# Reading a Nanobody Interface on ElaA

One arginine stands out on this face of the target. It sits on a loop, carries a full positive charge, and is met by several residues from the longest loop of the binder. Around it lie a greasy patch, a helix end rich in polar groups, and the edge of a strand, and each asks for different chemistry.

The target was the ElaA protein from Halolactibacillus, a member of the GNAT family of acetyltransferases. The binder was a nanobody, a single antibody domain that reaches its target mainly through three loops, CDR1, CDR2 and CDR3. Structures and outcomes alike were computed, so every binding effect described here is a prediction, not a laboratory result.

Target sequence: MFQVKRFNELTTDKLYQLLKLRVDVFVVEQNCPYPEIDGLDQDCLHLFTEEAGVITSYCRLIPPGVLYNEPSIGRILVHQNYREKALGRAIVSEAIRVTKEAFNRGDIKIHAQVYLDDFYTSFGFKPVSDEYLEDGILHVDRVLSEDVKKQ

Starting nanobody sequence: DVQLVESGGGLVQAGGSLRLSCAASGFTFIILDDYWGRQAPGKGREWVSGIRRKNGRTAYASSVKGRFTISRDNAKNTLYLQMNNLKPEDTALYYCVKLVLPLDRKNELEPPFHYWGQGTQVTVSS

Predicted complex (target, then binder):
Amino acid sequence: MFQVKRFNELTTDKLYQLLKLRVDVFVVEQNCPYPEIDGLDQDCLHLFTEEAGVITSYCRLIPPGVLYNEPSIGRILVHQNYREKALGRAIVSEAIRVTKEAFNRGDIKIHAQVYLDDFYTSFGFKPVSDEYLEDGILHVDRVLSEDVKKQ
Amino acid sequence: DVQLVESGGGLVQAGGSLRLSCAASGFTFIILDDYWGRQAPGKGREWVSGIRRKNGRTAYASSVKGRFTISRDNAKNTLYLQMNNLKPEDTALYYCVKLVLPLDRKNELEPPFHYWGQGTQVTVSS
């Protein structure tokens, strides 16, 4: 079951848990030291799934005008003990839906690690930049636009 | 038996050139990208350059653009860094780094990780 929380709606225990999980994945598991907690979290919505008090998948939803003119999705992860449960596609699909609804926009921009090209393409994100080096991993900017279908 | 062996470091005068090599063997991972990193005395680690295995596209730190060239020889499984017009600021321990994924990953969001070599010293004298 998906939960969406503003920063000030997170308990201190839940905030600690999500930040620890992000560091465990993006810094420790990736063997990639960088300042992962970057000062944007206070402005974001936090989308996650939970089992028995443990966050099983997570991302943050960044409002328009904070990182880009467009709203954005970042810090997409699945808890290392729950990766056999197809949660990754589910959290990204829900993130897209909630982001469009919450910020009343039809577009989303991300800075994506290039190894996930096929994954993000499958949701309709298209590359809009050259590839560049950021925090020891090659990245590309991608944009998801309005559906091509009419209402 | 994974091995990353850097070579080609040494002492060189400012304005000179060196070519670093990194031979890789024993990898049982999917190699996504290759990188060169460096660490100058008393400083943190800095990413120098990267090359993507899938399409060969390259990226460089602004401090080395136009002077350094990253390349690969896939037949020899060897990564290179050609360093031209070397400056004293380029003095550092240079690391070969590979971004890898396990072959048996369980989902698409399993994170990749960096596999580091031991480094080769480059010293640029004024």
């Amino acid at each position: 079951m998906f939960q969406v929380k503003r920063f000030n709606e997170l308990t201190t225990d839940k905030l600690y848990q999500l930040l620890k999980l992000r560091v465990d994945v993006f810094v420790v598991e990736q063997n990639c030291p960088y300042p992962e907690i970057d000062g944007l979290d206070q402005d974001c919505l936090h989308l996650f799934t939970e089992e028995a008090g443990v966050i099983t998948s997570y991302c943050r939803l960044i409002p328009p005008g904070v990182l880009y003119n467009e709203p954005s999705i970042g810090r997409i992860l699945v808890h290392q003990n729950y990766r056999e449960k197809a949660l990754g596609r589910a959290i990204v699909s829900e993130a897209i839906r909630v982001t469009k609804e919450a910020f009343n926009r039809g577009d989303i921009k991300i800075h994506a690690q290039v190894y996930l090209d096929d994954f993000y393409t499958s949701f309709g994100f298209k590359p809009v930049s050259d590839e560049y080096l950021e925090d020891g991993i090659l990245h590309v900017d991608r944009v998801l636009s309005e559906d091509v279908k009419k209402q | 038996d994974v091995q990353l062996v850097e070579s080609g470091g040494g002492l060189v005068q400012a304005g000179g050139s060196l070519r670093l090599s990194c031979a890789a063997s024993g990898f049982t991972f999917i190699i996504l990208d290759d990188y060169w990193g460096r660490q100058a005395p008393g400083k943190g680690r800095e990413w120098v350059s990267g090359i993507r295995r899938k399409n060969g596209r390259t990226a460089y730190a602004s401090s080395v653009k136009g002077r350094f060239t990253i390349s690969r020889d896939n037949a020899k499984n060897t990564l290179y860094l050609q360093m031209n017009n070397l400056k004293p600021e380029d003095t550092a321990l240079y690391y070969c780094v590979k971004l890898v994924l396990p072959l048996d990953r369980k989902n698409e969001l399993e994170p990749p990780f960096h596999y580091w070599g031991q480094g080769t010293q480059v010293t640029v004298s004024s």

Numbering is sequential along each chain. The arginine is the target's R83. In the starting model, the binder's K106, N107, E110 and P111 all touched it. Each step below edited the best design so far, called the current lead.

## The CDR3 loop around R83 and Q30

The first step made two edits, L to Q at position 32 in CDR1 and L to R at position 109 in CDR3. The pair is computed to be unfavorable, and the starting design stayed as the current lead. L32 had rested against the target's Y115, and Q32 kept only a glancing touch. L109 had filled a patch formed by the target's I76, G88, L116 and F119. R109 gained a side-chain H-bond to the backbone of I76 but lost L116. Putting polar or charged groups where greasy ones had been is a likely reason, though the two edits cannot be separated.

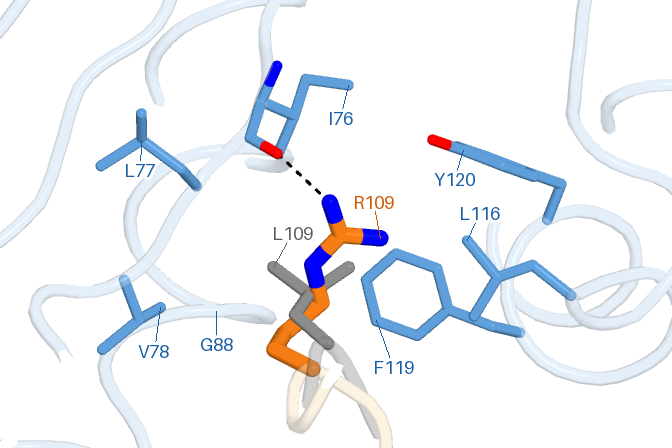
L109R, with the old side chain in gray, the new one in orange and the target's residues, including I76, G88, L116 and F119, in blue. Here and below, any dashes link polar atoms that lie close in one sampled model; only those that persist from model to model count as bonds in the text.

The next step was a single edit, K to E at position 106 in CDR3. Predicted binding was essentially unchanged, and K106 was kept. K106 had formed a salt bridge with the target's E84, whereas E106 placed a second negative charge near it. Elsewhere, the binder's W116 gained an H-bond to the backbone of the target's N31. The contacts alone do not explain why losing the salt bridge made so little difference.

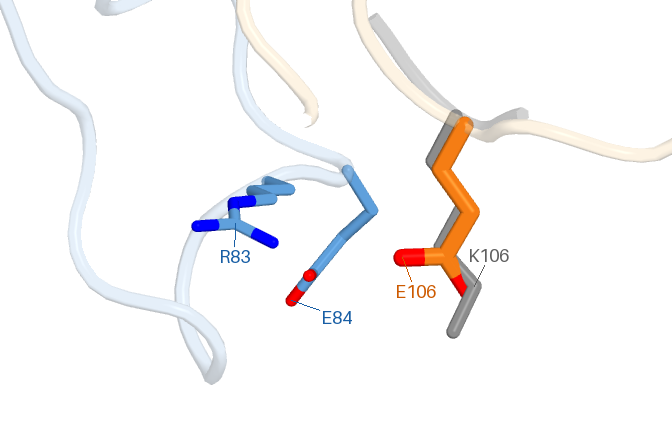
K106E beside the target's R83 and E84.

Then came P to F at position 111, also in CDR3. This variant scores far below the current lead, so P111 remained. The proline had nestled among the target's V25, E29, Q30 and R83. With F111 the model gave no placement reliable enough to read contacts from. Perhaps the larger aromatic ring did not suit the space that the compact proline had occupied.

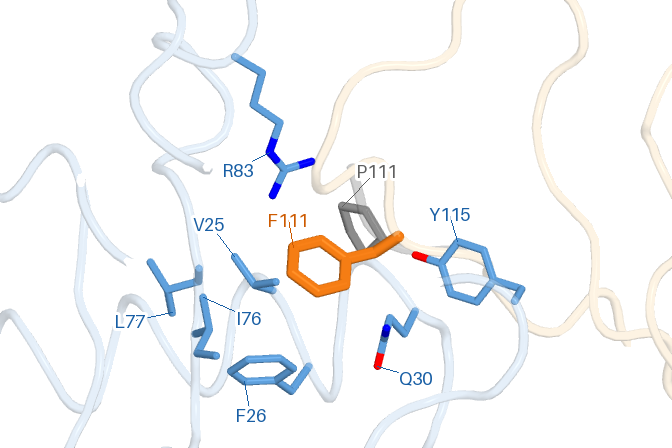
P111F, with the target's V25, Q30, R83 and Y115 among the residues drawn.

The following edit was H to N at position 114, near the end of CDR3. Predicted binding was reduced, and the edit was dropped. The H114 side chain had H-bonded to the backbone of the target's Q30 and G136 and lain against C32 and I137. N114 kept the loop's own backbone H-bonds to Q30 and N31, but its side chain now bonded to the backbone of N31 instead. The shorter asparagine probably could not span the same neighbors.

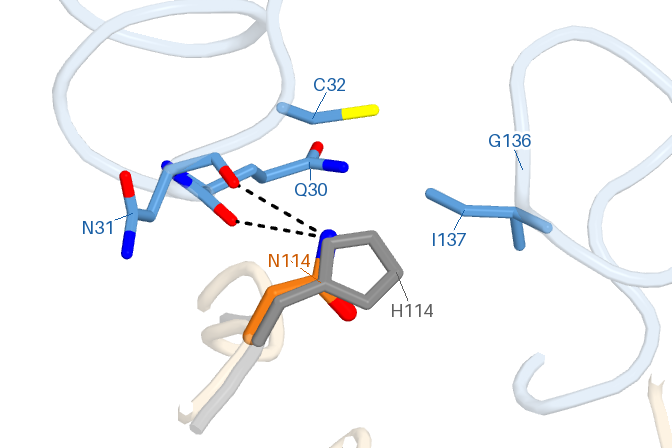
H114N beside the target's Q30, N31, C32, G136 and I137.

## CDR1, CDR2 and the acidic side

Attention moved to CDR1 with D to E at position 33. This edit is computed to be favorable, and E33 was carried forward in a new current lead. Both the old and new side chains touched the target's L138, and K106 lost its contact with R83. The edit kept the negative charge and added length, but the listed contacts do not show where the improvement came from.

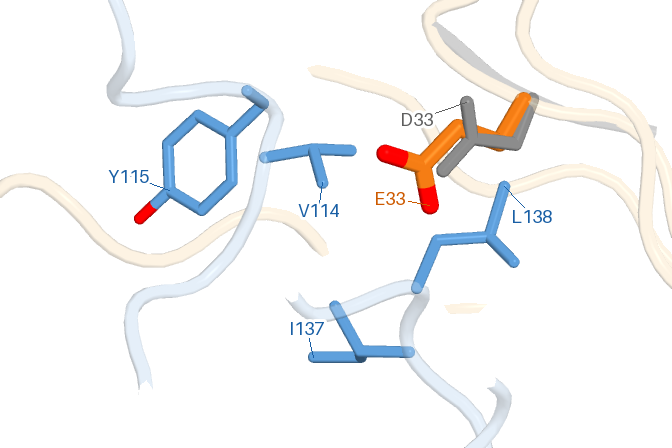
D33E, with the target's V114, Y115, I137 and L138.

At position 104 in CDR3, the edit was D to N. It left predicted binding about where it was, and D104 stayed. Neither side chain held a lasting contact with the target, so removing this negative charge altered nothing visible at the interface.

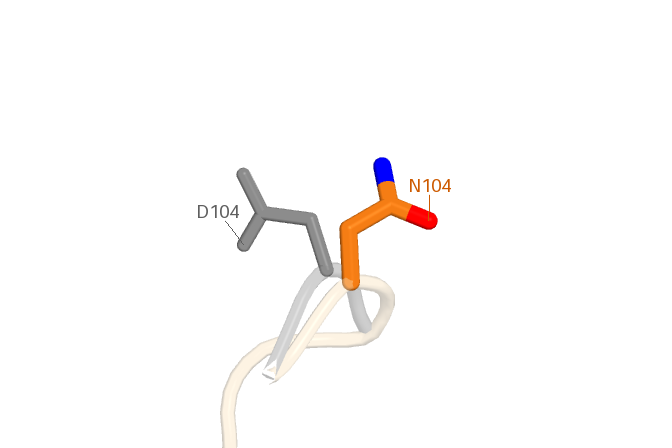
D104N, with no target residue close enough to be drawn.

Two edits were then made together, R to V at position 52 in CDR2 and P to H at position 111 in CDR3. The double variant scores far below the current lead, and neither edit was kept. R52 had formed salt bridges with the target's D117 and E131 and an H-bond to the backbone of the target's V114. V52, uncharged and shorter, could form no salt bridge and made only faint contact. H111 still met the target's V25 and R83, and reached L77, but lost E29 and Q30. The lost charge pairing is a plausible contributor, yet the step does not show how much each edit cost.

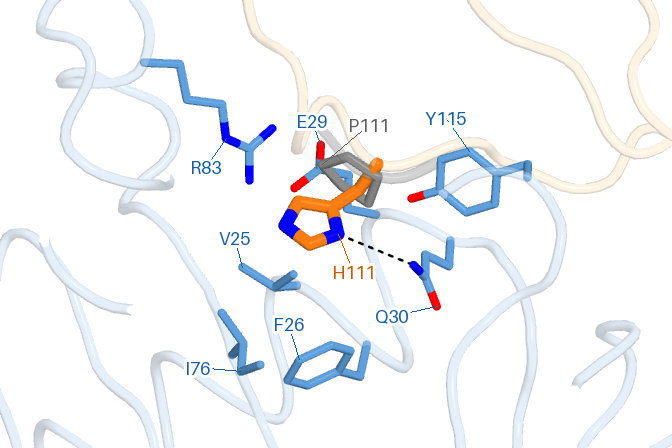
P111H among the target's V25, E29, Q30 and R83, with other nearby residues.

The next edit, E to A at position 110 in CDR3, is computed to be unfavorable, and E110 was retained. Both residues lay against the target's R83, but alanine has no charge. P111 also lost its contact with R83, and the H114 side chain shifted its H-bond from the backbone of Q30 to that of N31. A negative charge close to the positive R83 probably helped the original.

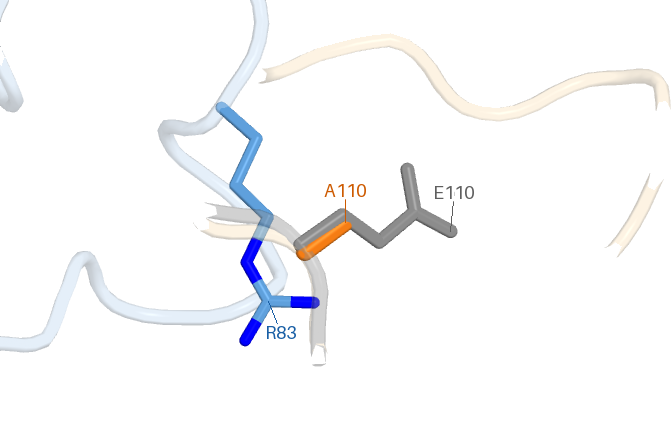
E110A beside the target's R83.

In CDR2, the edit was R to Q at position 53. Predicted binding was improved, and Q53 joined E33 in the new current lead. Neither side chain at position 53 had a lasting contact with the target. The one recorded change was distant, with the binder's W116 now touching the target's C32. The edit removed a positive charge, but the contacts do not explain the gain.

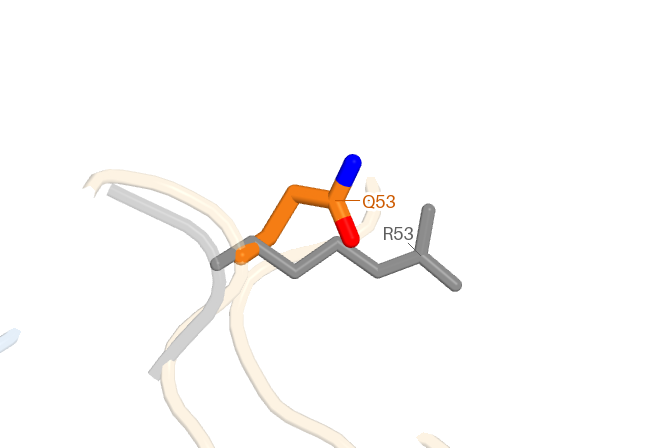
R53Q, with no target residue close enough to be drawn.

## The end of CDR3 near E29, Q30 and N31

The next step changed F to R at position 113. The variant scores below the current lead, so F113 stayed. In this lead F113 lay against the target's N31. R113 kept that contact and added a side-chain H-bond to the backbone of the target's E29. Meanwhile the binder's Y35 lost its contacts with I137 and L138, including an H-bond to the L138 backbone. A charged chain may simply suit this spot less well than an aromatic ring, even with a new H-bond.

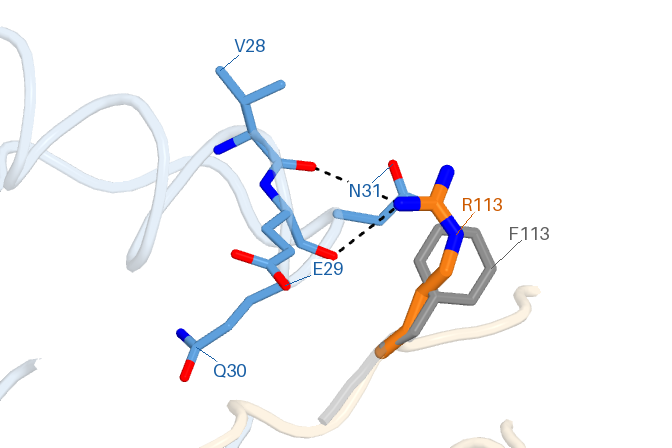
F113R, with the target's V28, E29, Q30 and N31.

Position 111 was edited again, this time from P to T. Predicted binding was strongly reduced, and the proline was kept once more. T111 still touched the target's V25, E29 and Q30 but no longer R83. Y35 again lost its hold on I137 and L138, and the binder's E110 came near the target's E29, which is also negative. Threonine is more polar than proline, but the contacts do not fully account for so large a drop.

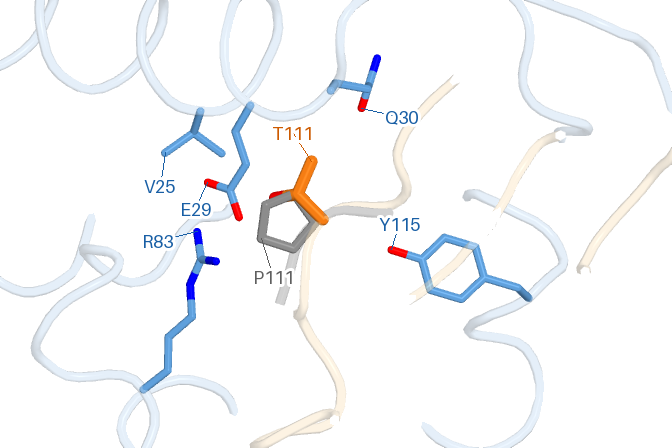
P111T among the target's V25, E29, Q30, R83 and Y115.

One position further along, the edit was P to N at position 112. This, too, is computed to be highly unfavorable, and P112 was retained. The proline had rested against the target's Q30 and Y115. N112 kept Y115, lost Q30 and formed an H-bond with the target's Q113. Y35 lost its contacts with L133 and I137 and its H-bond to the L138 backbone. A polar amide may be a poorer partner than proline for the aromatic Y115, and the new H-bond did not make up for the change.

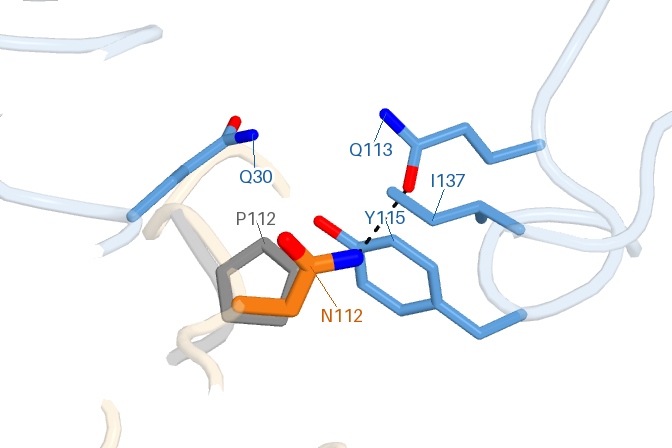
P112N, with the target's Q30, Q113, Y115 and I137.

## The strand edge and the greasy patch

Y to G at position 35 in CDR1 was paired with N to E at position 107 in CDR3. Predicted binding was about the same as before, and neither edit was adopted. Y35 had covered the target's L133, G136, I137 and L138 and H-bonded to the L138 backbone, while G35 had no side chain to do so. At the other site, E107 kept N107's contact with R83, reached V78 and gained a side-chain H-bond to the backbone of G88. The gains at 107 may have offset the losses at 35, but only separate variants could show that.

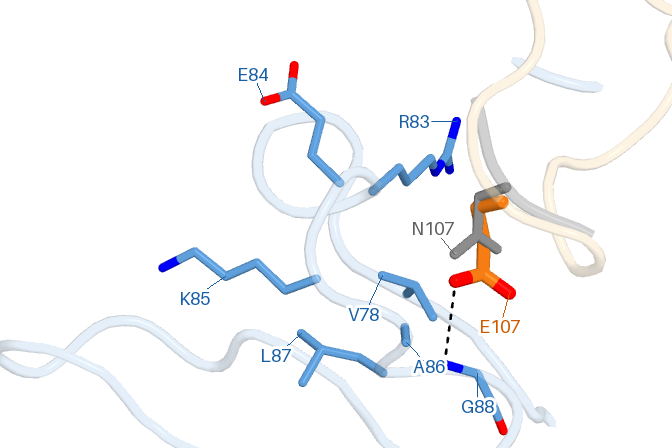
N107E, with the target's V78, R83, E84 and G88 among the residues drawn.

Another pair followed, L to N at position 99 and L to M at position 109, both in CDR3. Together they are computed to be unfavorable, and both leucines stayed. L99 had touched the target's I137, and the polar N99 held no lasting contact. M109 kept G88 and F119 and gained V78, but lost I76 and L116. The binder's E108 also lost its salt bridge with the target's R89. Loss of greasy contact is a reasonable explanation, with the share of each edit unknown.

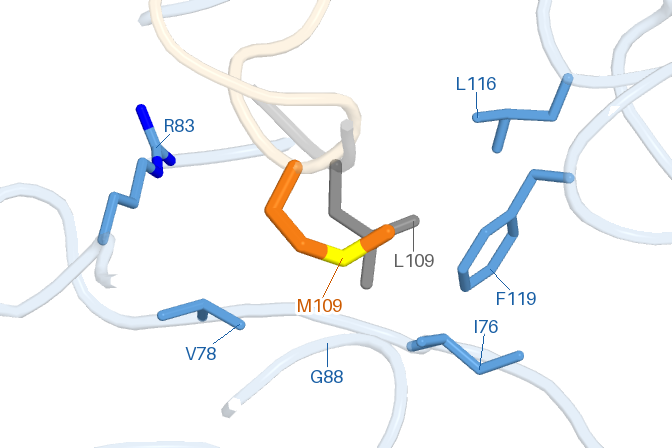
L109M in the patch formed by the target's I76, V78, G88, L116 and F119, with R83 nearby.

The next pair was L to F at position 32 and F to L at position 113. The result scores far below the current lead, and neither edit was kept. At the edited positions the contacts held up: F32 still met the target's Y115 and added V114, while L113 still touched N31. The losses were elsewhere, as Y35 gave up I137 and its H-bond to the L138 backbone, and W47 gave up G136. The changes in side-chain size may have disturbed these neighbors, but the contacts do not settle it.

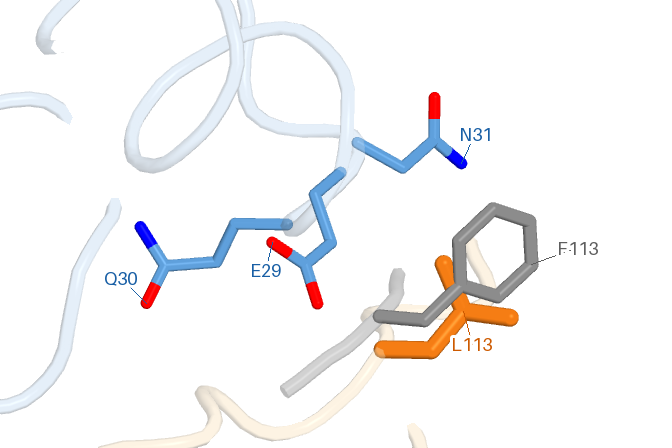
F113L beside the target's E29, Q30 and N31.

E to A at position 108 was then combined with F to Y at position 113. Predicted binding was reduced, and the current lead stood. E108 had paired its negative charge with the target's R89 and lain against F119; A108 kept only F119. Y113 stayed against N31 and added an H-bond to it. Y35 lost L133, I137 and its H-bond to the L138 backbone. The missing salt bridge fits the result, but the edit at 113 was not tested apart from it.

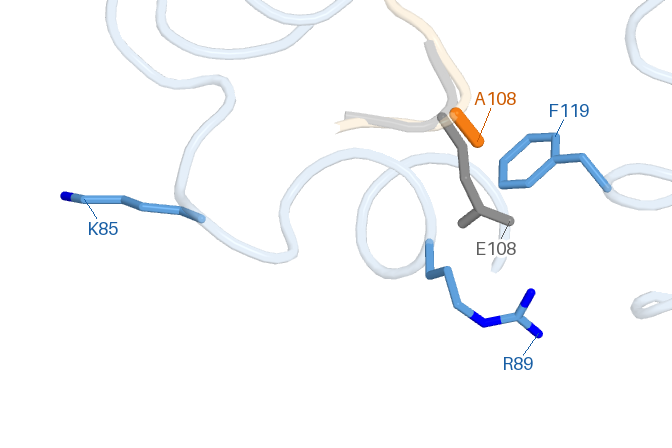
E108A, with the target's K85, R89 and F119.

## Position 107 and the histidine at 114

F to E at position 29 in CDR1 was made together with N to D at position 107 in CDR3. The pair is computed to be favorable, and both edits were carried forward alongside E33 and Q53. Neither residue at the binder's position 29 had a lasting contact with the target. D107 kept R83 and gained a side-chain H-bond to the backbone of G88, while K106 and E110 also came to touch R83. A negative charge beside R83 is a sensible reason, but the edit at 29 may have contributed too.

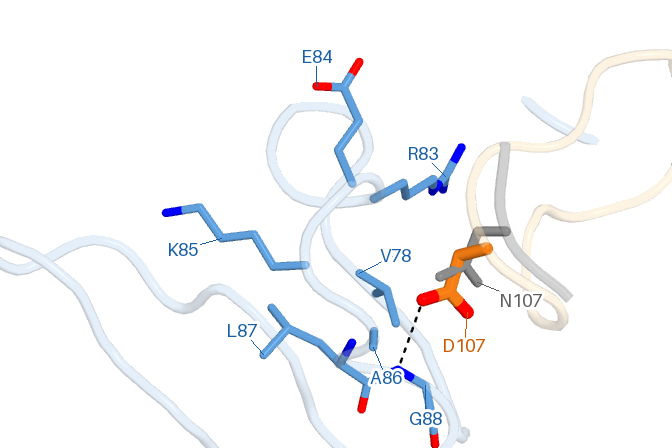
N107D, with the target's V78, R83, E84 and G88 among the residues drawn.

The next edit returned to position 114, changing H to V. The variant scores below the current lead, and H114 was kept. V114 of the binder preserved the loop's backbone H-bonds to the target's Q30 and N31 and the contact with C32. It lost I137 and the side-chain H-bonds to the backbone of Q30 and G136. Valine's side chain cannot form H-bonds, which probably explains much of the reduction.

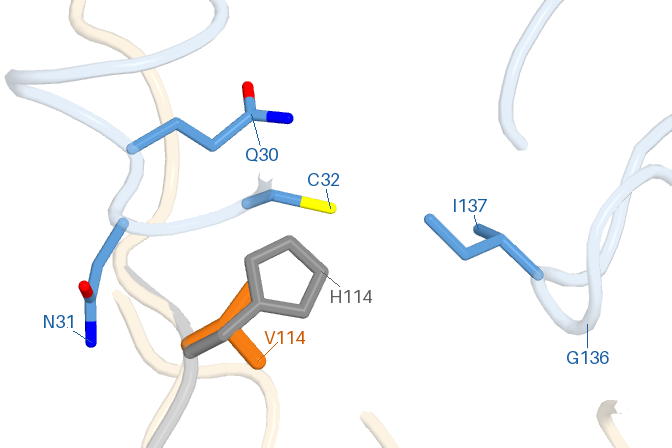
H114V beside the target's Q30, N31, C32, G136 and I137.

## The final design and what this target wants

The best design overall carried four edits: F29E, D33E, R53Q and N107D. Its predicted binding was far better than that of the starting design.

Final nanobody sequence: DVQLVESGGGLVQAGGSLRLSCAASGFTEIILEDYWGRQAPGKGREWVSGIRQKNGRTAYASSVKGRFTISRDNAKNTLYLQMNNLKPEDTALYYCVKLVLPLDRKDELEPPFHYWGQGTQVTVSS

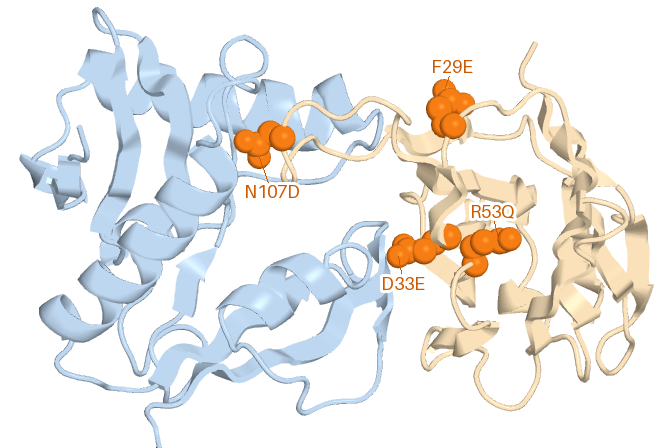
The whole final complex, with the target in pale blue, the binder in pale orange and the side chains that differ from the start as orange spheres.

Around the target's R83, the predictions favor negative charge on the binder. E110 did better than alanine, and D107 arrived in a favorable pair, although its partner edit leaves some doubt. K106 can pair with E84, yet its replacement by glutamate made little predicted difference.

At the end of CDR3, the predictions favor keeping P111 and P112. Phenylalanine and threonine at 111 each failed badly alone, histidine failed in a pair, and asparagine at 112 failed alone. H114 should keep a side chain able to H-bond to the backbone of Q30 and G136, since both asparagine and valine fell short. F113 is also best left alone: arginine was worse by itself, while leucine and tyrosine were tested only in unfavorable pairs.

Greasy side chains appear to suit L32, L99 and L109, which face Y115, I137 and the patch around I76 and F119. Polar replacements there are best avoided, though all were tested in pairs. The charge pairings of R52 with D117 and E131, and of E108 with R89, also look worth keeping, with the same caution. The need for Y35 remains open, because its loss was masked or balanced by a second edit.

Finally, the predictions favor glutamate at 33 and glutamine at 53, for reasons the contacts do not reveal. A useful edit need not touch the target, and a new H-bond does not guarantee a gain if it costs a well-matched neighbor.